Interviewer: The target is a helix-turn-helix domain-containing protein from Mitsuokella.

Target sequence: MEINVVAVRLAMANKGMTLTQLAKKAHISQQTACRYVTHGGNGSAPTFYKIGKALGVEPSSLVLVRQ

Starting nanobody, numbered sequentially: QVQLQESGGGLVMTGGSLRLSCAVSGRTDNVDIVAWFRQAPGKEREFVSGMILSTGSTYSADSVKDRFTISRDKTKNTVYLQMNSLKPEDTAVYYCAAALRLRDSYGDLVFKFAYWGQGTQVTVSS

Predicted complex (target, then binder):
């Protein structure tokens, strides 16, 4: 599952949430939060669920969909 | 210090097409994302589509992803929203907004939609 970094950044902006606040609320490390927010790449279903819950969005909306 | 000016709104029939433009000017160093939002009467402003300017990567709300396409002309510093297969529920004021990549007083990473255009009306009649 590829990380949709724009979706993550938009959801953070909507909540006024910082990177550290996201990591704390999602119960993930700052390294993991940074990867989902800035670097992208492959993510895991459990981490998408944690971030989605922290940001108040569906976890599937944080996955990059290609054709 | 960023100015956003929308244009291209108007009245269109169901099934029609319209292209919105957002001219971006000023100090754009820290602009991370340019995005379109819309607000229908009596509703909250909602995200429509956005682009990371550095990579060109685009993302759209599920409700419009098959019908709307965001694009950019780098030479004109303009972001477009191509709207196809328009429906009456697409009727809204469409806003262009710029999100900045910022650091707070503790050095923590923050994203904020700090600049907004005045909006352009799109009306889709049946």
């Amino acid at each position: 599952m590829e990380i949709n970094v724009v979706a993550v950044r938009l959801a953070m902006a909507n909540k006024g949430m910082t990177l550290t606040q996201l990591a704390k609320k999602a119960h993930i490390s700052q390294q993991t939060a940074c990867r989902y927010v800035t670097h992208g790449g492959n993510g895991s279903a459990p981490t998408f669920y944690k971030i989605g819950k922290a940001l108040g969005v569906e976890p599937s909306s944080l996955v990059l969909v290609r054709q | 210090q960023v100015q956003l000016q929308e244009s291209g709104g108007g009245l269109v029939m169901t099934g029609g097409s319209l292209r919105l433009s957002c001219a971006v000017s000023g100090r754009t160093d820290n602009v991370d994302i340019v995005a379109w939002f819309r607000q229908a009467p009596g509703k909250e402003r909602e995200f429509v589509s956005g682009m990371i300017l550095s990579t060109g990567s685009t993302y759209s709300a599920d409700s419009v992803k098959d019908r709307f396409t965001i694009s950019r002309d780098k030479t004109k510093n303009t972001v477009y929203l191509q709207m196809n297969s328009l429906k009456p529920e697409d009727t809204a004021v469409y806003y262009c907004a710029a999100a900045l990549r910022l650091r707070d007083s503790y050095g923590d990473l923050v994203f904020k939609f700090a600049y907004w255009g005045q909006g352009t009306q799109v009306t889709v009649s049946s």

Designer: All structures here are computed, and whether binding rises or falls is a prediction that no measurement has confirmed.

Interviewer: How does the nanobody fare with Y59S, D104G and D108E?

Designer: It comes out behind in the prediction, with no reliable pose. Originally, Tyr59 in CDR2 rests against target Asn4 and Val6, while Asp108 in CDR3 hydrogen-bonds to target Thr18 and Thr20. Losing the ring or lengthening the acid could disturb either patch. The starting design remains the reference.

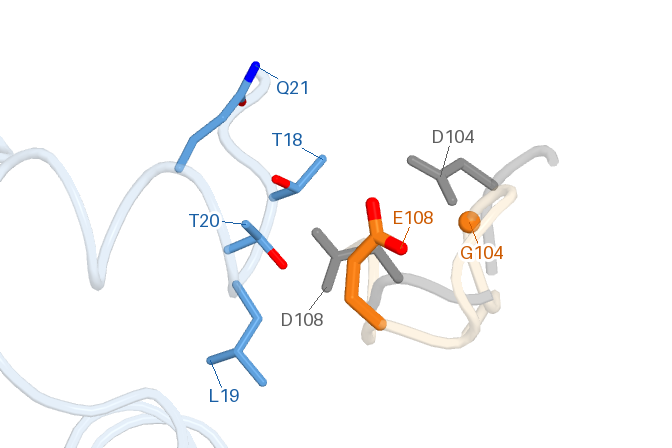
D108E and D104G near target Thr18, Leu19, Thr20 and Gln21, with old side chains gray, new ones orange and target residues blue. Here and below, any dashes link polar atoms that lie close in one sampled model; a bond that most other predictions lack is treated as absent in the text.

Interviewer: What about D108N, F111Q and K112L, all in CDR3?

Designer: This mutant also falls behind, and the prediction cannot place it. The reference's Phe111 lies against target Arg9, Met12, Ala13 and Val37. Glutamine may cover that largely nonpolar patch poorly, but Asp108 loses its charge at the same time.

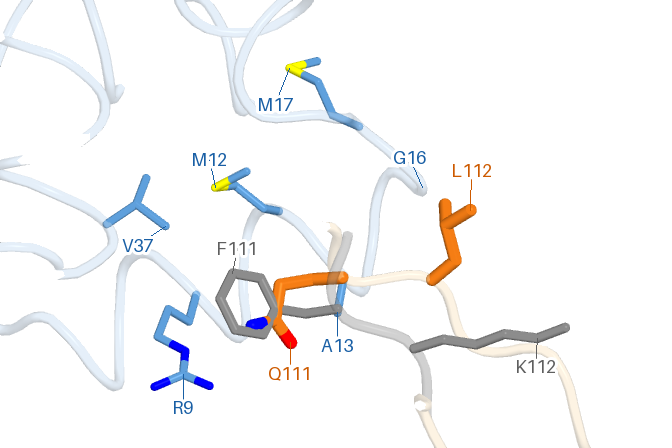
F111Q and K112L near target Arg9, Met12, Ala13 and Val37.

Interviewer: And I52F, Y59H and R101Y?

Designer: They come out behind in the prediction. In CDR2, Phe52 adds target Val5 and Arg9 to isoleucine's contact with Val6, and His59 trades target Asn4 for Ala7. Tyr101 in CDR3 removes a positive charge near Arg9. These changes look reasonable, so the contacts don't explain the loss.

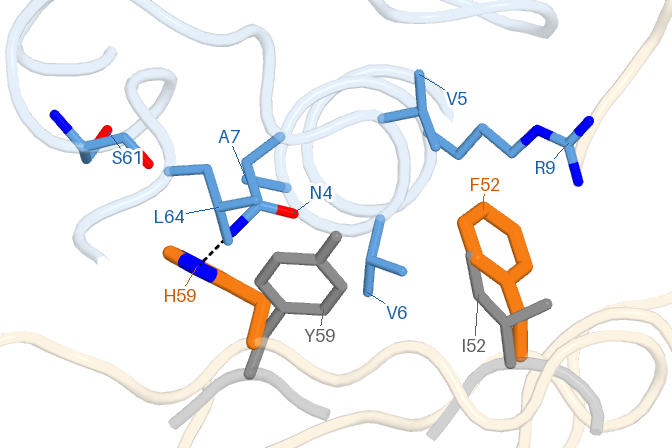
Y59H and I52F near target Asn4, Val5, Val6, Ala7 and Arg9.

Interviewer: Suppose we combine D32S, D104Y and L109K.

Designer: The prediction puts that behind, without a dependable pose. Serine cannot keep the salt bridge from Asp32 in CDR1 to target Arg9, and lysine brings charge to where Leu109 nestles against target Leu19. Either could hurt.

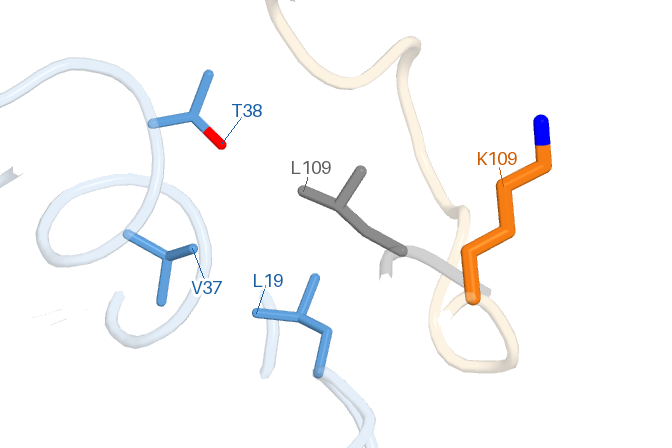
L109K near target Leu19, Val37 and Thr38.

Interviewer: What do I33A, L109F and F111P do?

Designer: They come out behind too, their predicted placement uncertain. Alanine probably cannot replace the packing of Ile33 in CDR1 against target Arg9 and Leu10. Proline removes an aromatic ring and constrains the loop near the backbone hydrogen bond between Leu109 and target Leu19.

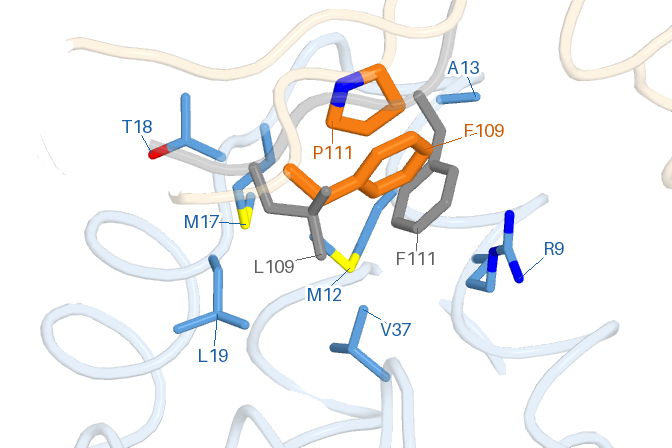
F111P and L109F near target Arg9, Met12, Ala13, Leu19 and Val37.

Interviewer: How about F111W with K112A?

Designer: Behind in the prediction, again with no clear pose. Lys112 only grazes target Ala13, so I suspect tryptophan is too bulky for the site Phe111 fills, though the pair doesn't isolate it.

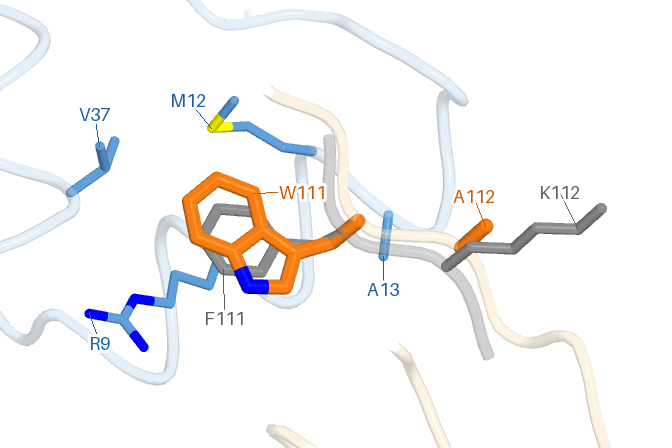
F111W and K112A near target Arg9, Met12, Ala13 and Val37.

Interviewer: And F111E with F113Y?

Designer: This mutant comes out ahead in the prediction and becomes the reference. Glu111 exchanges the ring's packing for a salt bridge with target Arg9. Tyr113, also in CDR3, leaves target Leu10, keeps Ala13 and hydrogen-bonds to Asn14. These polar links may outweigh the losses, which include Leu109's backbone bond to target Leu19.

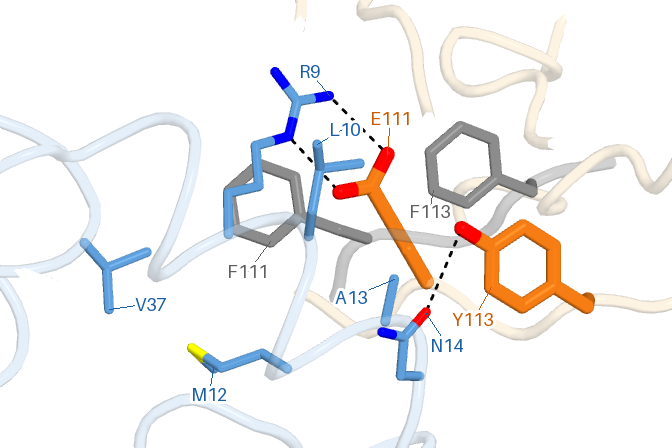
F111E and F113Y near target Arg9, Leu10, Ala13 and Asn14.

Interviewer: From there, what happens with T58F, D108N and Y113S?

Designer: The prediction leaves it far behind. Asn108 keeps a hydrogen bond to target Thr20 but loses Thr18, and little Ser113 lets go of target Asn14. Phe58 in CDR2 finds no lasting partner, and the pose shifts. Weakening two CDR3 anchors together is a plausible cause.

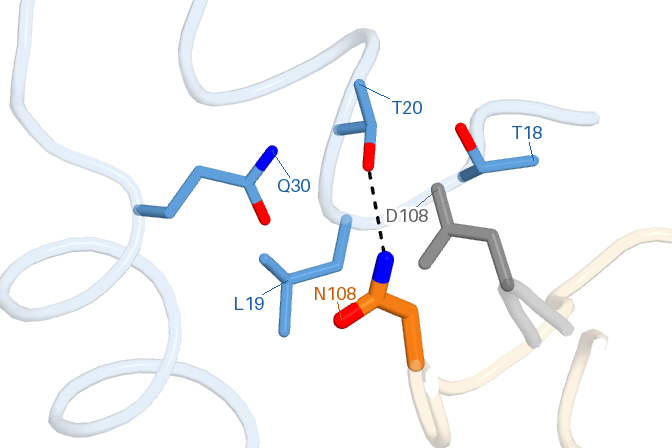
D108N near target Thr18, Leu19, Thr20 and Gln30.

Interviewer: What of D32E, S57E and Y59N?

Designer: They come out about level in the prediction, so the reference stays. Glu32 preserves the salt bridge to target Arg9, and Glu57 in CDR2 still touches target Val6. Asn59 keeps target Ala7 but drops Leu10 and a hydrogen bond to Ser61's backbone, apparently at little net cost.

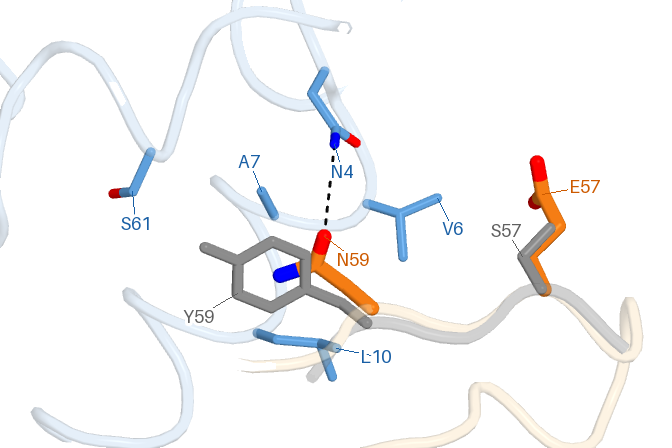
Y59N and S57E near target Val6, Ala7, Leu10 and Ser61.

Interviewer: And D32L alongside T58S?

Designer: That pair comes out far behind in the prediction. Leucine cannot form the salt bridge and hardly reaches target Arg9, while Asp108 loses a hydrogen bond to target Thr20. Position 58 skims target Val6 either way, so the missing acid is the likelier cause.

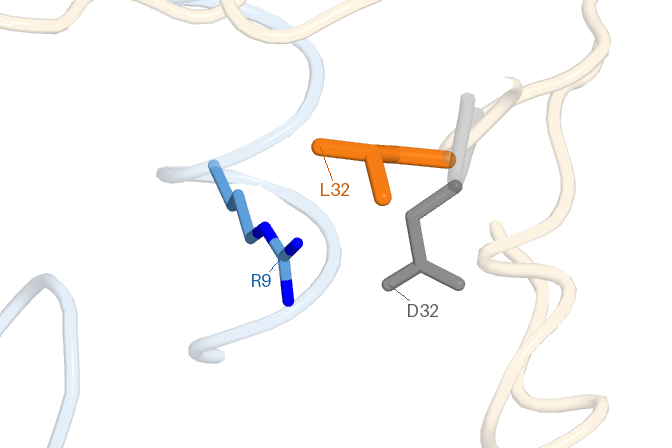
D32L near target Arg9.

Interviewer: Where do I52L and Y113K land?

Designer: Behind the reference in the prediction. Ile52 sits against target Val6 and Arg9, whereas leucine, branched differently, only brushes them. Lys113 loses tyrosine's packing and hydrogen bond with target Asn14, and the pose moves. Both sites seem sensitive to shape.

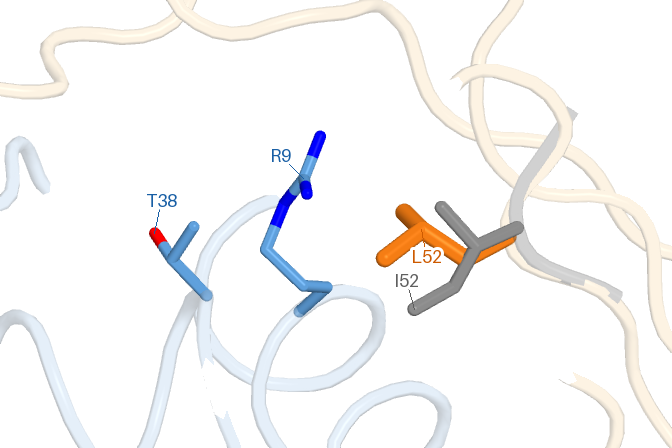
I52L near target Arg9 and Thr38, with the old binder laid onto the new pose.

Interviewer: What about I52W, V110Y and Y113H?

Designer: Far behind in the prediction, with no trustworthy pose. Large rings replace Ile52, beside target Val6, and Val110 in CDR3, beside target Gly16 and Thr18. Crowding is possible, but histidine may also fail to reproduce Tyr113's contacts.

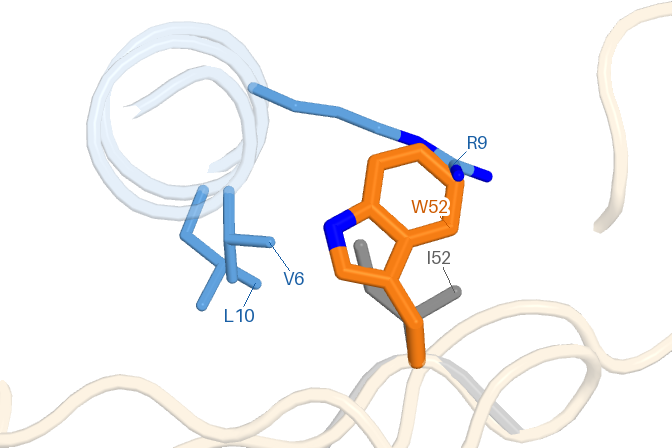
I52W near target Val6, Arg9 and Leu10, with the mutant laid onto the reference's pose.

Interviewer: How does T58S do with R101K?

Designer: It comes out ahead in the prediction, and both mutations carry forward. Ser58 still skims target Val6, and Lys101 still puts a positive charge near target Arg9, so the contacts leave the gain unexplained. T58S appearing here does strengthen the suspicion against D32L earlier.

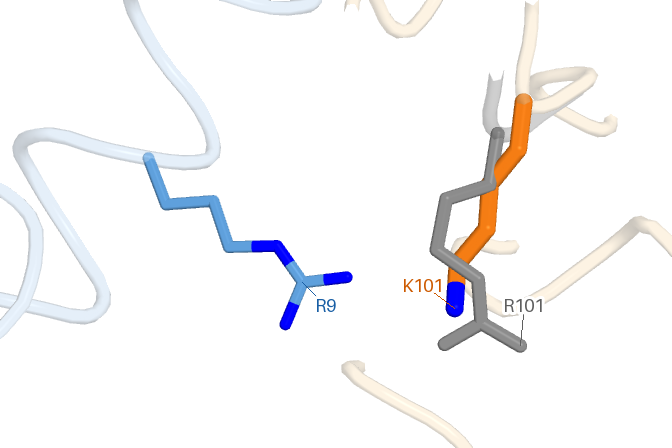
R101K near target Arg9.

Interviewer: And A99V, E111F and Y113F?

Designer: The prediction puts this mutant far ahead, making it the reference. The pose shifts, and Phe111 gives up the salt bridge to cover target Arg9, Met12, Ala13 and Val37 again. Phe113 loses the hydrogen bond but spans target Leu10, Ala13 and Asn14. Val99 in CDR3 lightly touches target Leu10 and Ala13, where alanine made no steady contact.

Interviewer: Didn't replacing those phenylalanines help before?

Designer: Yes, but without Val99, Ser58 or Lys101. Valine may complete a hydrophobic cluster with the two rings, although no mutant tests it alone.

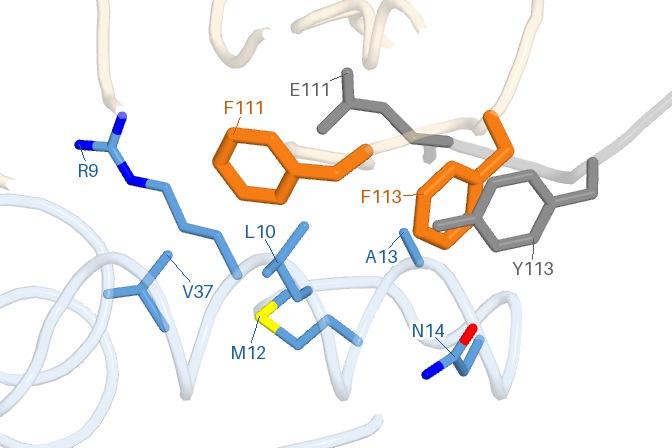
E111F and Y113F near target Arg9, Leu10, Met12, Ala13, Asn14 and Val37.

Interviewer: What follows from I33V, G50N and L109F?

Designer: They come out far behind in the prediction, which finds no convincing pose. Valine shortens the side chain against target Arg9 and Leu10, asparagine adds bulk in CDR2 near target Val6, and phenylalanine may crowd target Leu19. I can't separate their effects.

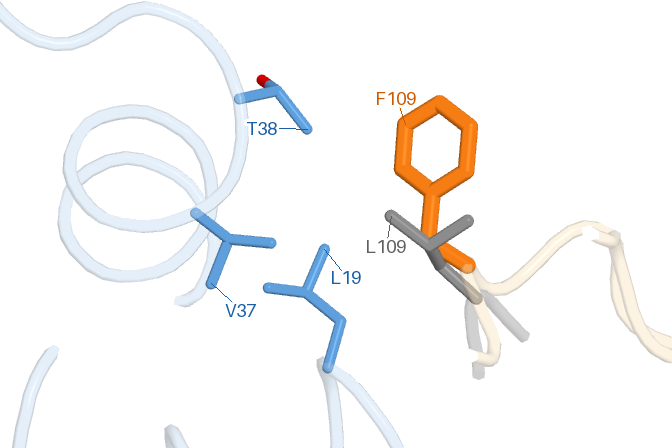
L109F near target Leu19, Val37 and Thr38.

Interviewer: And S58T with V110I?

Designer: Roughly even in the prediction, so neither is kept. Position 58 still just grazes target Val6 and Leu64, and Ile110 leans on target Thr18 as valine does. The extra carbons seem to add little.

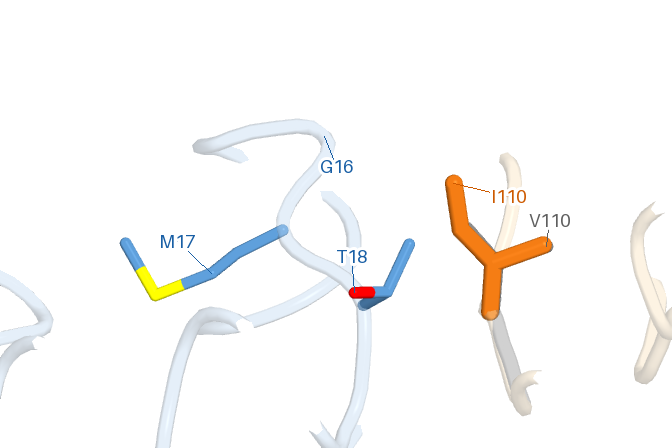
V110I near target Gly16, Met17 and Thr18.

Interviewer: Which design is best overall?

Designer: The one carrying T58S, A99V and R101K, with both original phenylalanines restored. It comes out far ahead of the start in the prediction, with a confidently modelled interface.

Final sequence: QVQLQESGGGLVMTGGSLRLSCAVSGRTDNVDIVAWFRQAPGKEREFVSGMILSTGSSYSADSVKDRFTISRDKTKNTVYLQMNSLKPEDTAVYYCAAVLKLRDSYGDLVFKFAYWGQGTQVTVSS

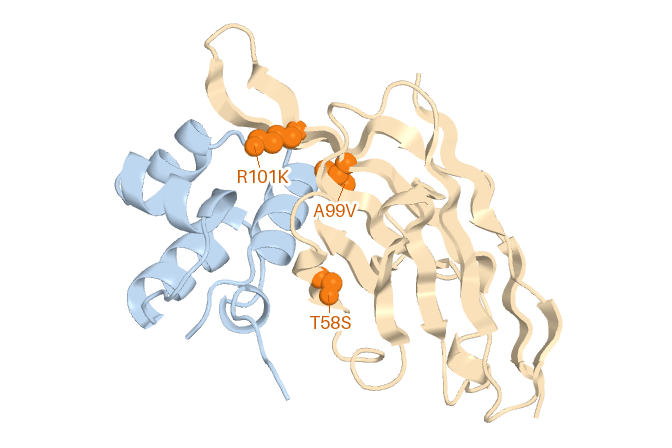
The whole final complex, with the target pale blue, the binder pale orange and side chains that differ from the start as orange spheres.

Interviewer: So what does this target want from a binder?

Designer: The predictions favor an acid at binder position 32 to pair with target Arg9, and hydrophobic cover along that target helix from Ile33, Ile52, framework Phe47, Phe111 and Phe113, with Val99 alongside. Glu111 with Tyr113 is a polar alternative, though the best design uses the phenylalanines. At target Thr18 to Thr20, they favor Asp108 for hydrogen bonds, Leu109 for packing and a backbone bond, and valine or isoleucine at binder position 110.

They disfavor combinations that remove the acid at binder position 32, replace Asp108 or Leu109, shrink Ile33, put tryptophan at 52 or 111, or put serine, lysine or histidine at 113. Since the mutations always come in groups, each individual preference remains an inference.